Engineer: The target is pseudoazurin from Vibrio, or possibly one domain of it: MKKYLLLVSLLLQSTSLIAQEHKIKMLDFGKDGGMVFEPGFIAAEPGDKITFIPTTSGHFVRSSLVPNGATEWLSTMDEEYSITVEKEGVYVYYCPPHLSMAMLGVIQVGKASGKIQVTEKMKSFNRRQIMNKQRIWSYLEQVEWTEK

The starting minibinder is: DRRRIIRILEILKERLQRIERRIQRELYRAQEEGEDSDEIRILARRLFIVKAMKHYVQEELERLESQ

Backbone model:
Amino acid sequence: MKKYLLLVSLLLQSTSLIAQEHKIKMLDFGKDGGMVFEPGFIAAEPGDKITFIPTTSGHFVRSSLVPNGATEWLSTMDEEYSITVEKEGVYVYYCPPHLSMAMLGVIQVGKASGKIQVTEKMKSFNRRQIMNKQRIWSYLEQVEWTEK
Amino acid sequence: DRRRIIRILEILKERLQRIERRIQRELYRAQEEGEDSDEIRILARRLFIVKAMKHYVQEELERLESQ
């Protein structure tokens, strides 16, 4: 009896490695202030689905940074937009009409490396943000880096 | 009366949406054309105010329509 319960438990654990869906709201007002993606940072795994919800109007999604080999993102205004993330690393995205207001977010997919290179690229991107200039850094701090 | 207030708020909401769209276009253009940070900051503040006003009008409409 206990043998079968352990075997079933192990089988259930292996079948629970199902891809997750992460929902991110596009908001005029959220916990992090005005013009936000909420949550602003998420950790995902390869194969997970990211769905952007146009909770308030006037927003869409464009990638600023994707890992090597990953497809860049671009949605249309007010689209409920879904992507599957396959490549490990750091994704940075934003709402183009609200770039200067730092309407942006960060997704870590699996292991993230190249902290120095990502940080340098995001310094350049951060020059485009006139308001809330600290926001991107507060999200990047949440990344768990594999230094190699 | 309540119906008249609702109509006034609906008109205000429409006007705020028109102002919002105009400011949004100006901000997007300024971002793309690399305008100075002072102009972008002014436009962003105006946009935030208009969006906040529109939000409050919408909440009041929902309150009145749920009675």

Analyst: All structures and binding effects here are computed, not measured, and may be mistaken.

Engineer: What does E33->A do to the binder?

Analyst: It is predicted to be neutral. Position 33, on helix 1, makes no steady contact with the target as either glutamate or alanine. The starting design remains the baseline, the best so far, on which each mutant is built.

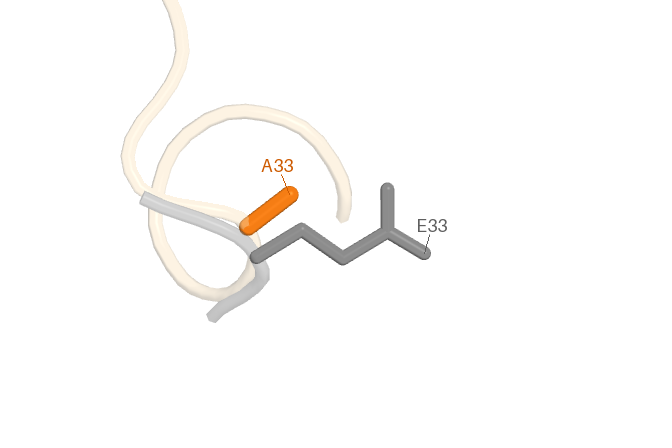
E33->A has no target residue near enough to draw; close-ups show old side chains in gray, new ones in orange and target residues in blue. Here and below, any dashes link polar atoms that lie close in one sampled model; the text counts only contacts that most of the models share.

Engineer: What about F48->W/K51->Y, on helix 2?

Analyst: Computed binding goes down sharply. F48 rests on the target's F29, G34 and M101, whereas tryptophan lies against M101 and M131. Tyrosine at 51 hydrogen-bonds to the backbone of target D28 but cannot keep lysine's salt bridge to that residue. Binder Q31 also loses its hydrogen bonds to the backbone of target P96 and S100. The two larger rings may shift the binder, though neither can be blamed separately.

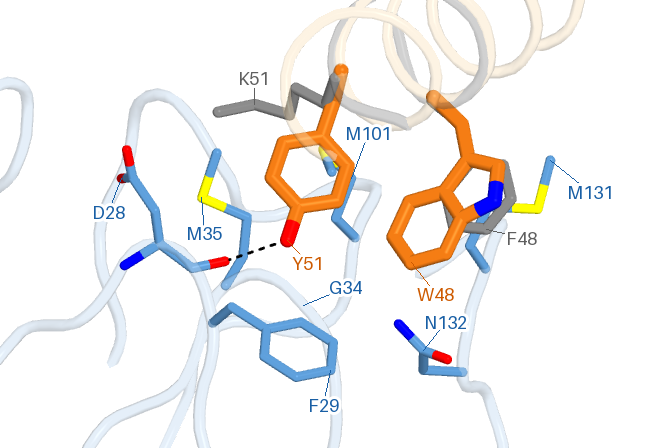
F48->W/K51->Y near target D28, F29, M35 and M101, with the old binder laid onto the new pose.

Engineer: And Q24->N/Q31->T, on helix 1?

Analyst: The pair is predicted to be tolerated, with no real change. Asparagine keeps the hydrogen bond to target H98 but gives up the one to the P97 backbone. Threonine still touches target S100, without glutamine's hydrogen bonds to P96 and S100. New contacts, including a salt bridge from binder E32 to target R128, may compensate. The baseline stays.

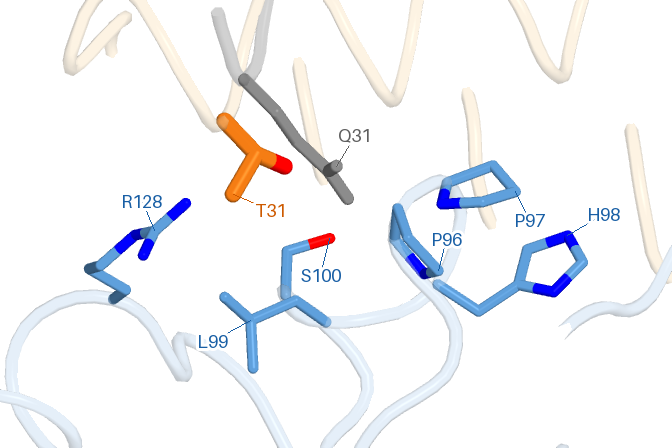
Q31->T beside target P96, P97, S100 and R128.

Engineer: How does R41->K fare?

Analyst: It is predicted to bind about as well as the baseline. Both side chains lean from helix 2 onto target I130, and their similar hydrocarbon stems probably serve equally well.

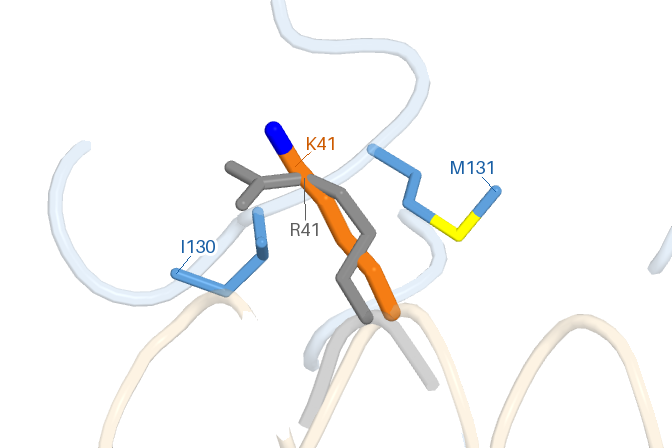
R41->K beside target I130 and M131.

Engineer: Does the reverse swap at another position, K51->R, matter?

Analyst: It is predicted to be deleterious. Lysine lies along the target's D28, F29 and M35 and forms a salt bridge with D28. Arginine keeps the bridge and adds hydrogen bonds to H59 and the S57 backbone, but no longer packs against D28 or F29. Fit seems to matter here as well as charge.

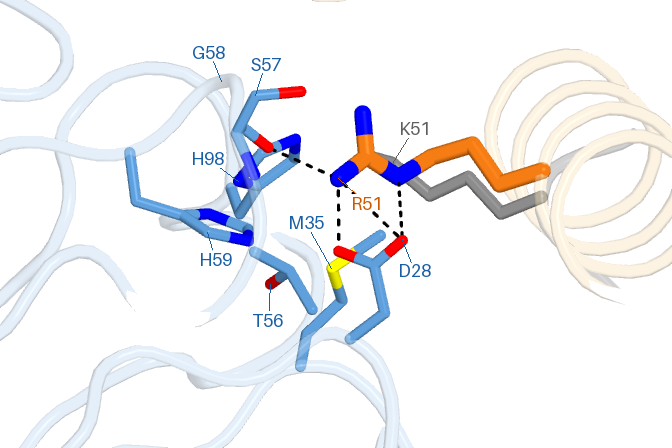
K51->R among target D28, M35, S57 and H59.

Engineer: What happens with Q31->K?

Analyst: This mutant is predicted to bind far worse. Glutamine hydrogen-bonds to the target's S100 side chain and to the backbone of P96 and S100. Lysine can donate hydrogen bonds but not accept them, and its length and charge may suit this loop poorly. That is uncertain, because the mutant cannot be placed reliably on the target.

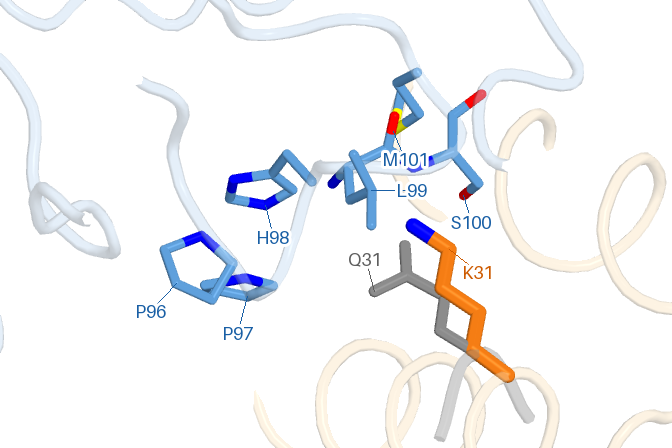
Q31->K near target P96, P97 and S100, with the mutant laid onto the earlier design's pose.

Engineer: How about A44->Y/F48->W?

Analyst: Computed binding goes down. On helix 2, alanine touches only target M101, while tyrosine also reaches M35 and M131. Tryptophan trades the target's G34 and M101 for D28 and M35, and binder K51 comes off target F29. Crowding could outweigh the added contact. Both mutants containing W48 are predicted to lose ground, but each carries a second mutation.

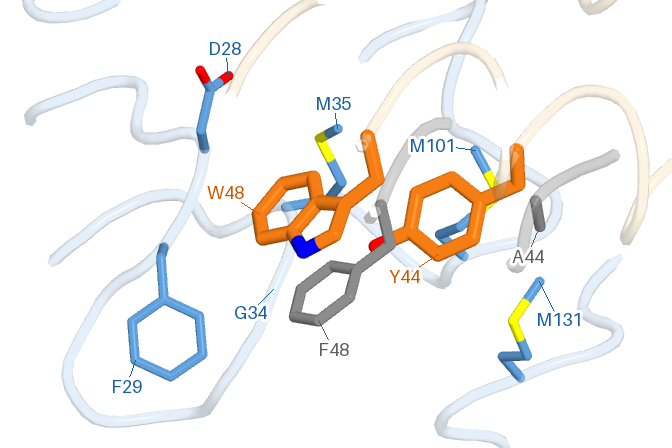
A44->Y/F48->W against target F29, M35, M101 and M131.

Engineer: What comes of Q24->N/S37->D?

Analyst: It is predicted to be beneficial, and it becomes the baseline. N24 keeps only the hydrogen bond to target H98, and D37, on helix 2, touches target I130 as serine did. Elsewhere, binder L27 meets target M101, binder E32 pairs with target R128, and binder K51 hydrogen-bonds to the backbone of target S57. The binder may be seated better overall, but neither mutation appears alone, so neither can take the credit.

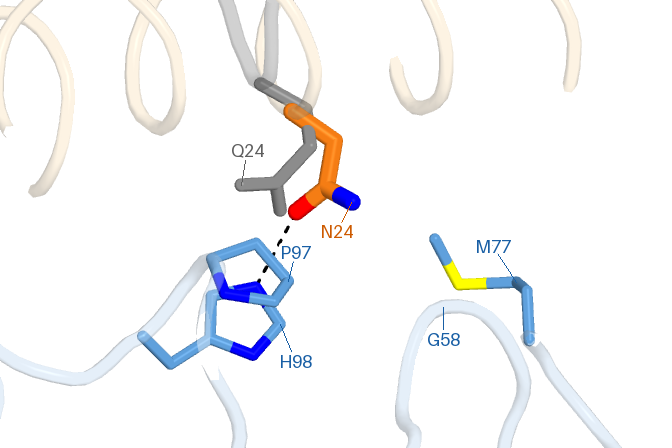
Q24->N near target G58, M77, P97 and H98.

Engineer: On that baseline, what does K51->S do?

Analyst: It is predicted to be damaging. Serine only grazes the target's D28 and M35, so lysine's salt bridge, its packing on F29 and its hydrogen bond to S57 are gone. Binder K54 pairs with target D28 instead, which apparently does not make up for them.

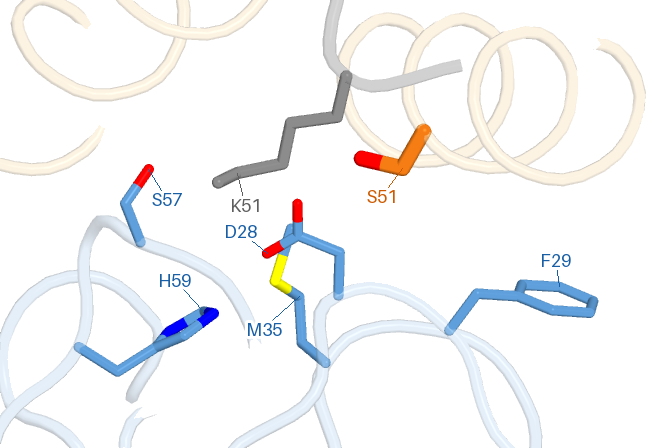
K51->S near target D28, F29, M35 and S57.

Engineer: And next door, A52->Y?

Analyst: Computed binding holds steady. Alanine hardly reaches target F29 in this baseline, while tyrosine packs against it. The position seems to have room for a ring without needing one, and alanine stays.

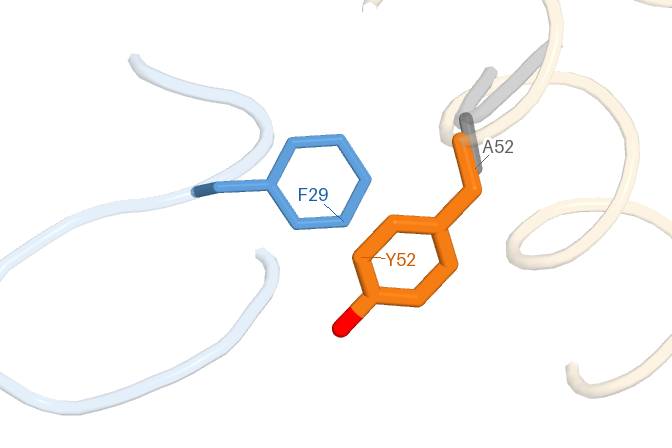
A52->Y beside target F29.

Engineer: What does K51->R do now that N24 and D37 are present?

Analyst: It is predicted to be strongly deleterious. Arginine keeps the links to the target's D28, M35 and S57 and adds a hydrogen bond to H59, but again loses F29. Binder L27 also leaves target M101. The broad tip of arginine may fit less well than lysine's compact amine, though these changes do not explain the size of the drop.

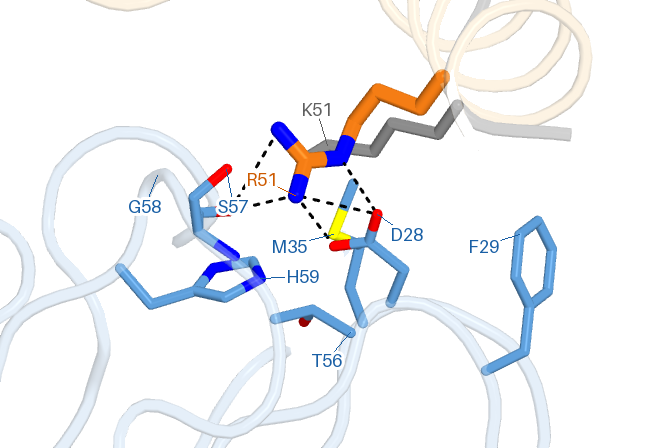
K51->R among target D28, F29, M35, S57 and H59.

Engineer: How does R41->W/K51->V compare?

Analyst: It is predicted to bind worse. Tryptophan extends arginine's contact with target I130 to M131, though binder I40 loses I130. Valine touches only target D28, with no charge to pair with it, and binder K54 again supplies the salt bridge. The resemblance to the serine mutant points to the missing lysine, but W41 could contribute.

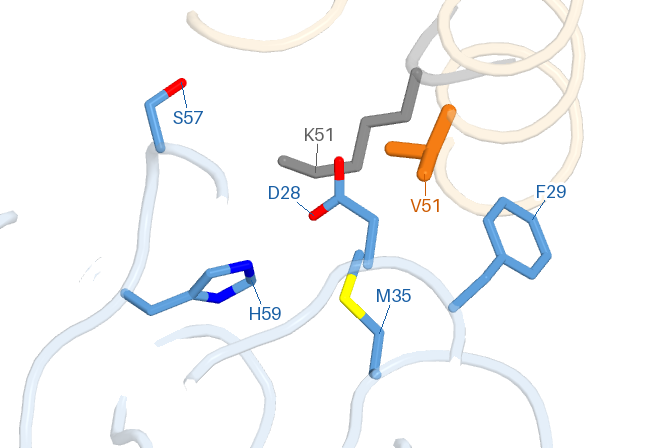
K51->V near target D28, F29, M35 and S57.

Engineer: What about E20->H, on helix 1?

Analyst: Computed binding goes down a long way. Glutamate sits near target D28, another negative charge, while histidine only brushes the target's S57 and G58. Removing that repulsion would ordinarily be expected to help, and the contacts do not explain the result.

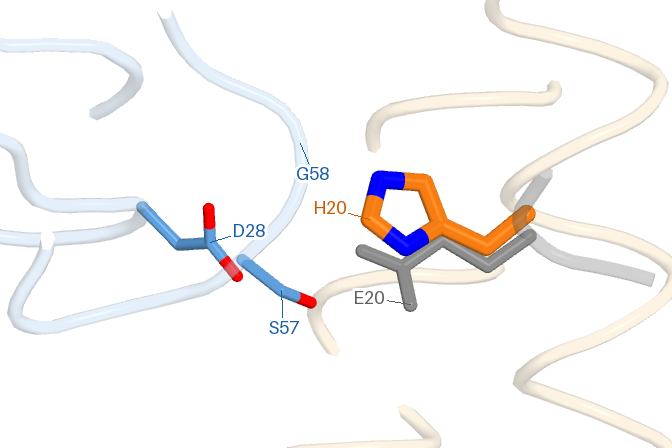
E20->H near target D28, S57 and G58.

Engineer: And N24->Y?

Analyst: It is predicted to be very damaging. Tyrosine packs against the target's M77 and P97 but loses the hydrogen bond to H98, and binder L27 comes away from target M101. Glutamine and asparagine both make that bond, so the site appears to prefer an amide to a bulky ring.

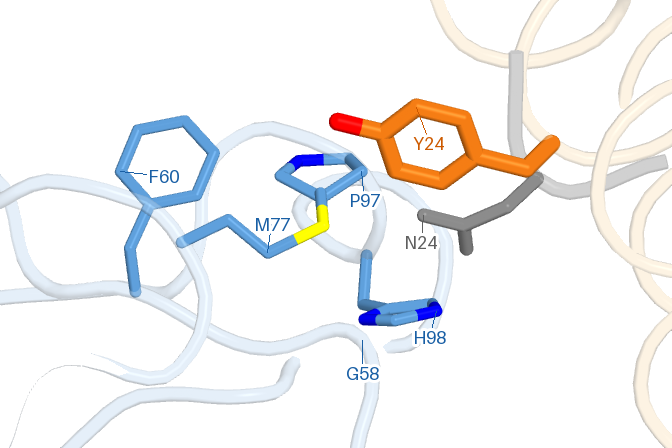
N24->Y near target M77, P97 and H98.

Engineer: What is the effect of F48->L?

Analyst: It is predicted to be advantageous, and it joins N24 and D37 in the baseline. Leucine keeps phenylalanine's contacts with the target's F29, M35 and M101, giving up G34. Binder A52 settles against target F29, while binder L27 loosens from target M101. A smaller hydrophobic side chain may nestle more easily between the methionines, which would fit the poor predictions for the tryptophan pairs.

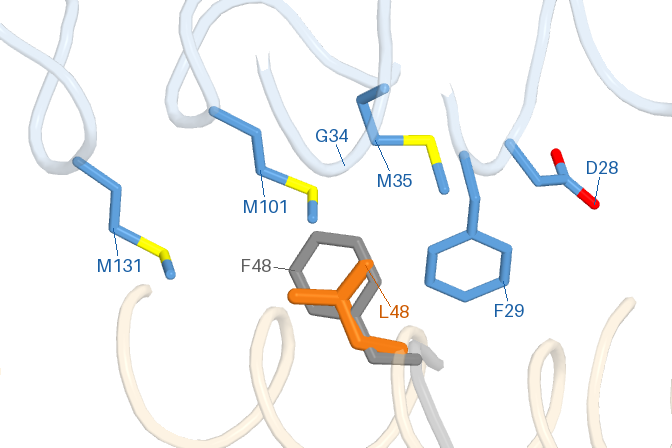
F48->L among target F29, G34, M35 and M101.

Engineer: Where does L27->W lead?

Analyst: The mutant is predicted to bind much worse. Leucine, on helix 1, only skims the target's P97, H98, S100 and M101. Tryptophan packs on M101 and hydrogen-bonds to the P97 backbone, but its neighbours pay: binder N24 loses its bond to target H98, and binder Y28 and Q31 lose target P96. The large ring probably wedges the helix away from the loop.

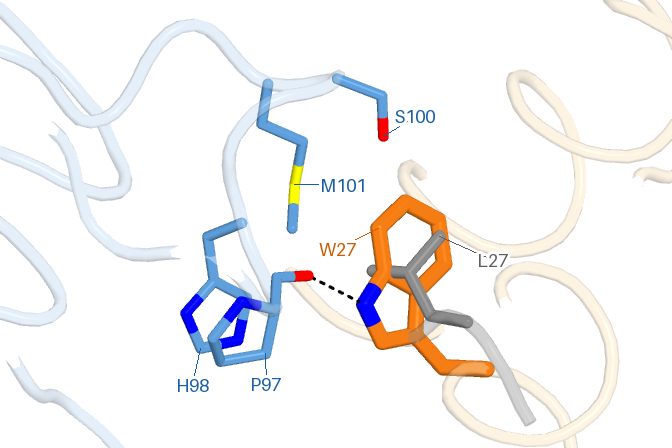
L27->W against target P97, H98, S100 and M101.

Engineer: And I5->M?

Analyst: It is predicted to be neutral. Neither side chain, near the start of helix 1, stays in contact with the target, so isoleucine is retained.

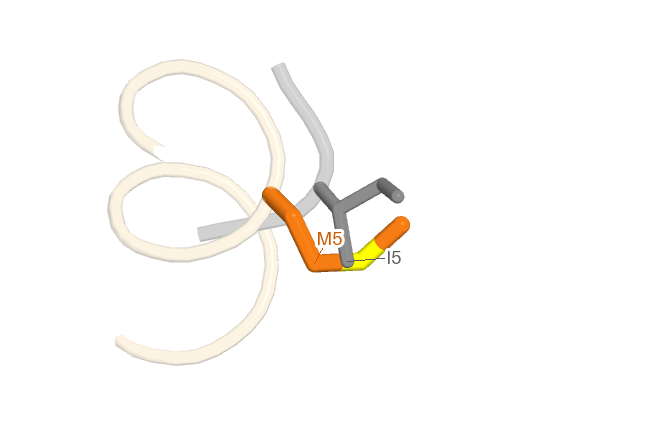
I5->M, with no target residue close enough to draw.

Engineer: Which design comes out best overall?

Analyst: The one carrying Q24->N/S37->D/F48->L. It is predicted to bind far better than the starting design, and its interface is modelled with confidence. Its sequence is: DRRRIIRILEILKERLQRIERRINRELYRAQEEGEDDDEIRILARRLLIVKAMKHYVQEELERLESQ

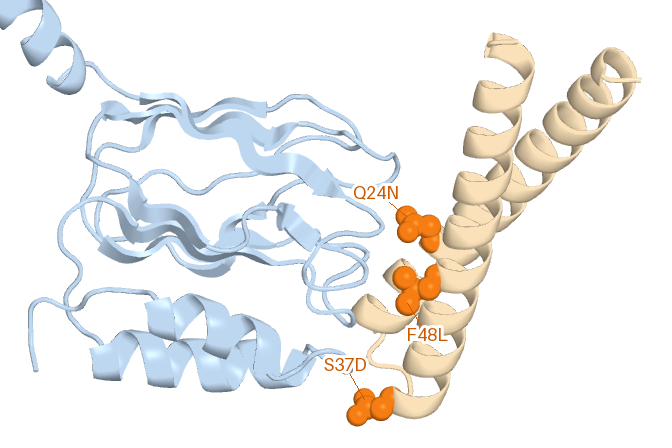
The final complex, with the target pale blue, the binder pale orange and the mutated side chains N24, D37 and L48 as orange spheres.

Engineer: So what does this target want from a binder?

Analyst: On helix 1, the predictions favor polar side chains that meet the target's loop from P96 to S100. An amide at binder position 24 hydrogen-bonds to target H98, and binder Y28 covers the target's F60, P96 and P97. Glutamine at 31 hydrogen-bonds to the loop, although threonine is tolerated alongside N24.

On helix 2, they favor a mid-sized hydrophobic residue at 48, with leucine the best tried, against the target's F29, M35 and M101, and alanine nearby at 44. Position 51 calls for lysine, which combines a salt bridge to target D28 with packing on F29 and M35. Binder D37 and I40 rest on target I130, while binder K54 and H55 hydrogen-bond to target S57 and D28 respectively, though none of these is tested alone. Positions 5, 33, 41 and 52 each accept a single mutation with little predicted effect.

The predictions argue against large rings at 24 and 27, lysine at 31, replacing K51 even with arginine, and histidine in place of E20, despite that glutamate's apparent charge clash. Tryptophan at 48 is suspect too. Extra bulk that gains contacts while disturbing its neighbours is generally predicted to weaken binding.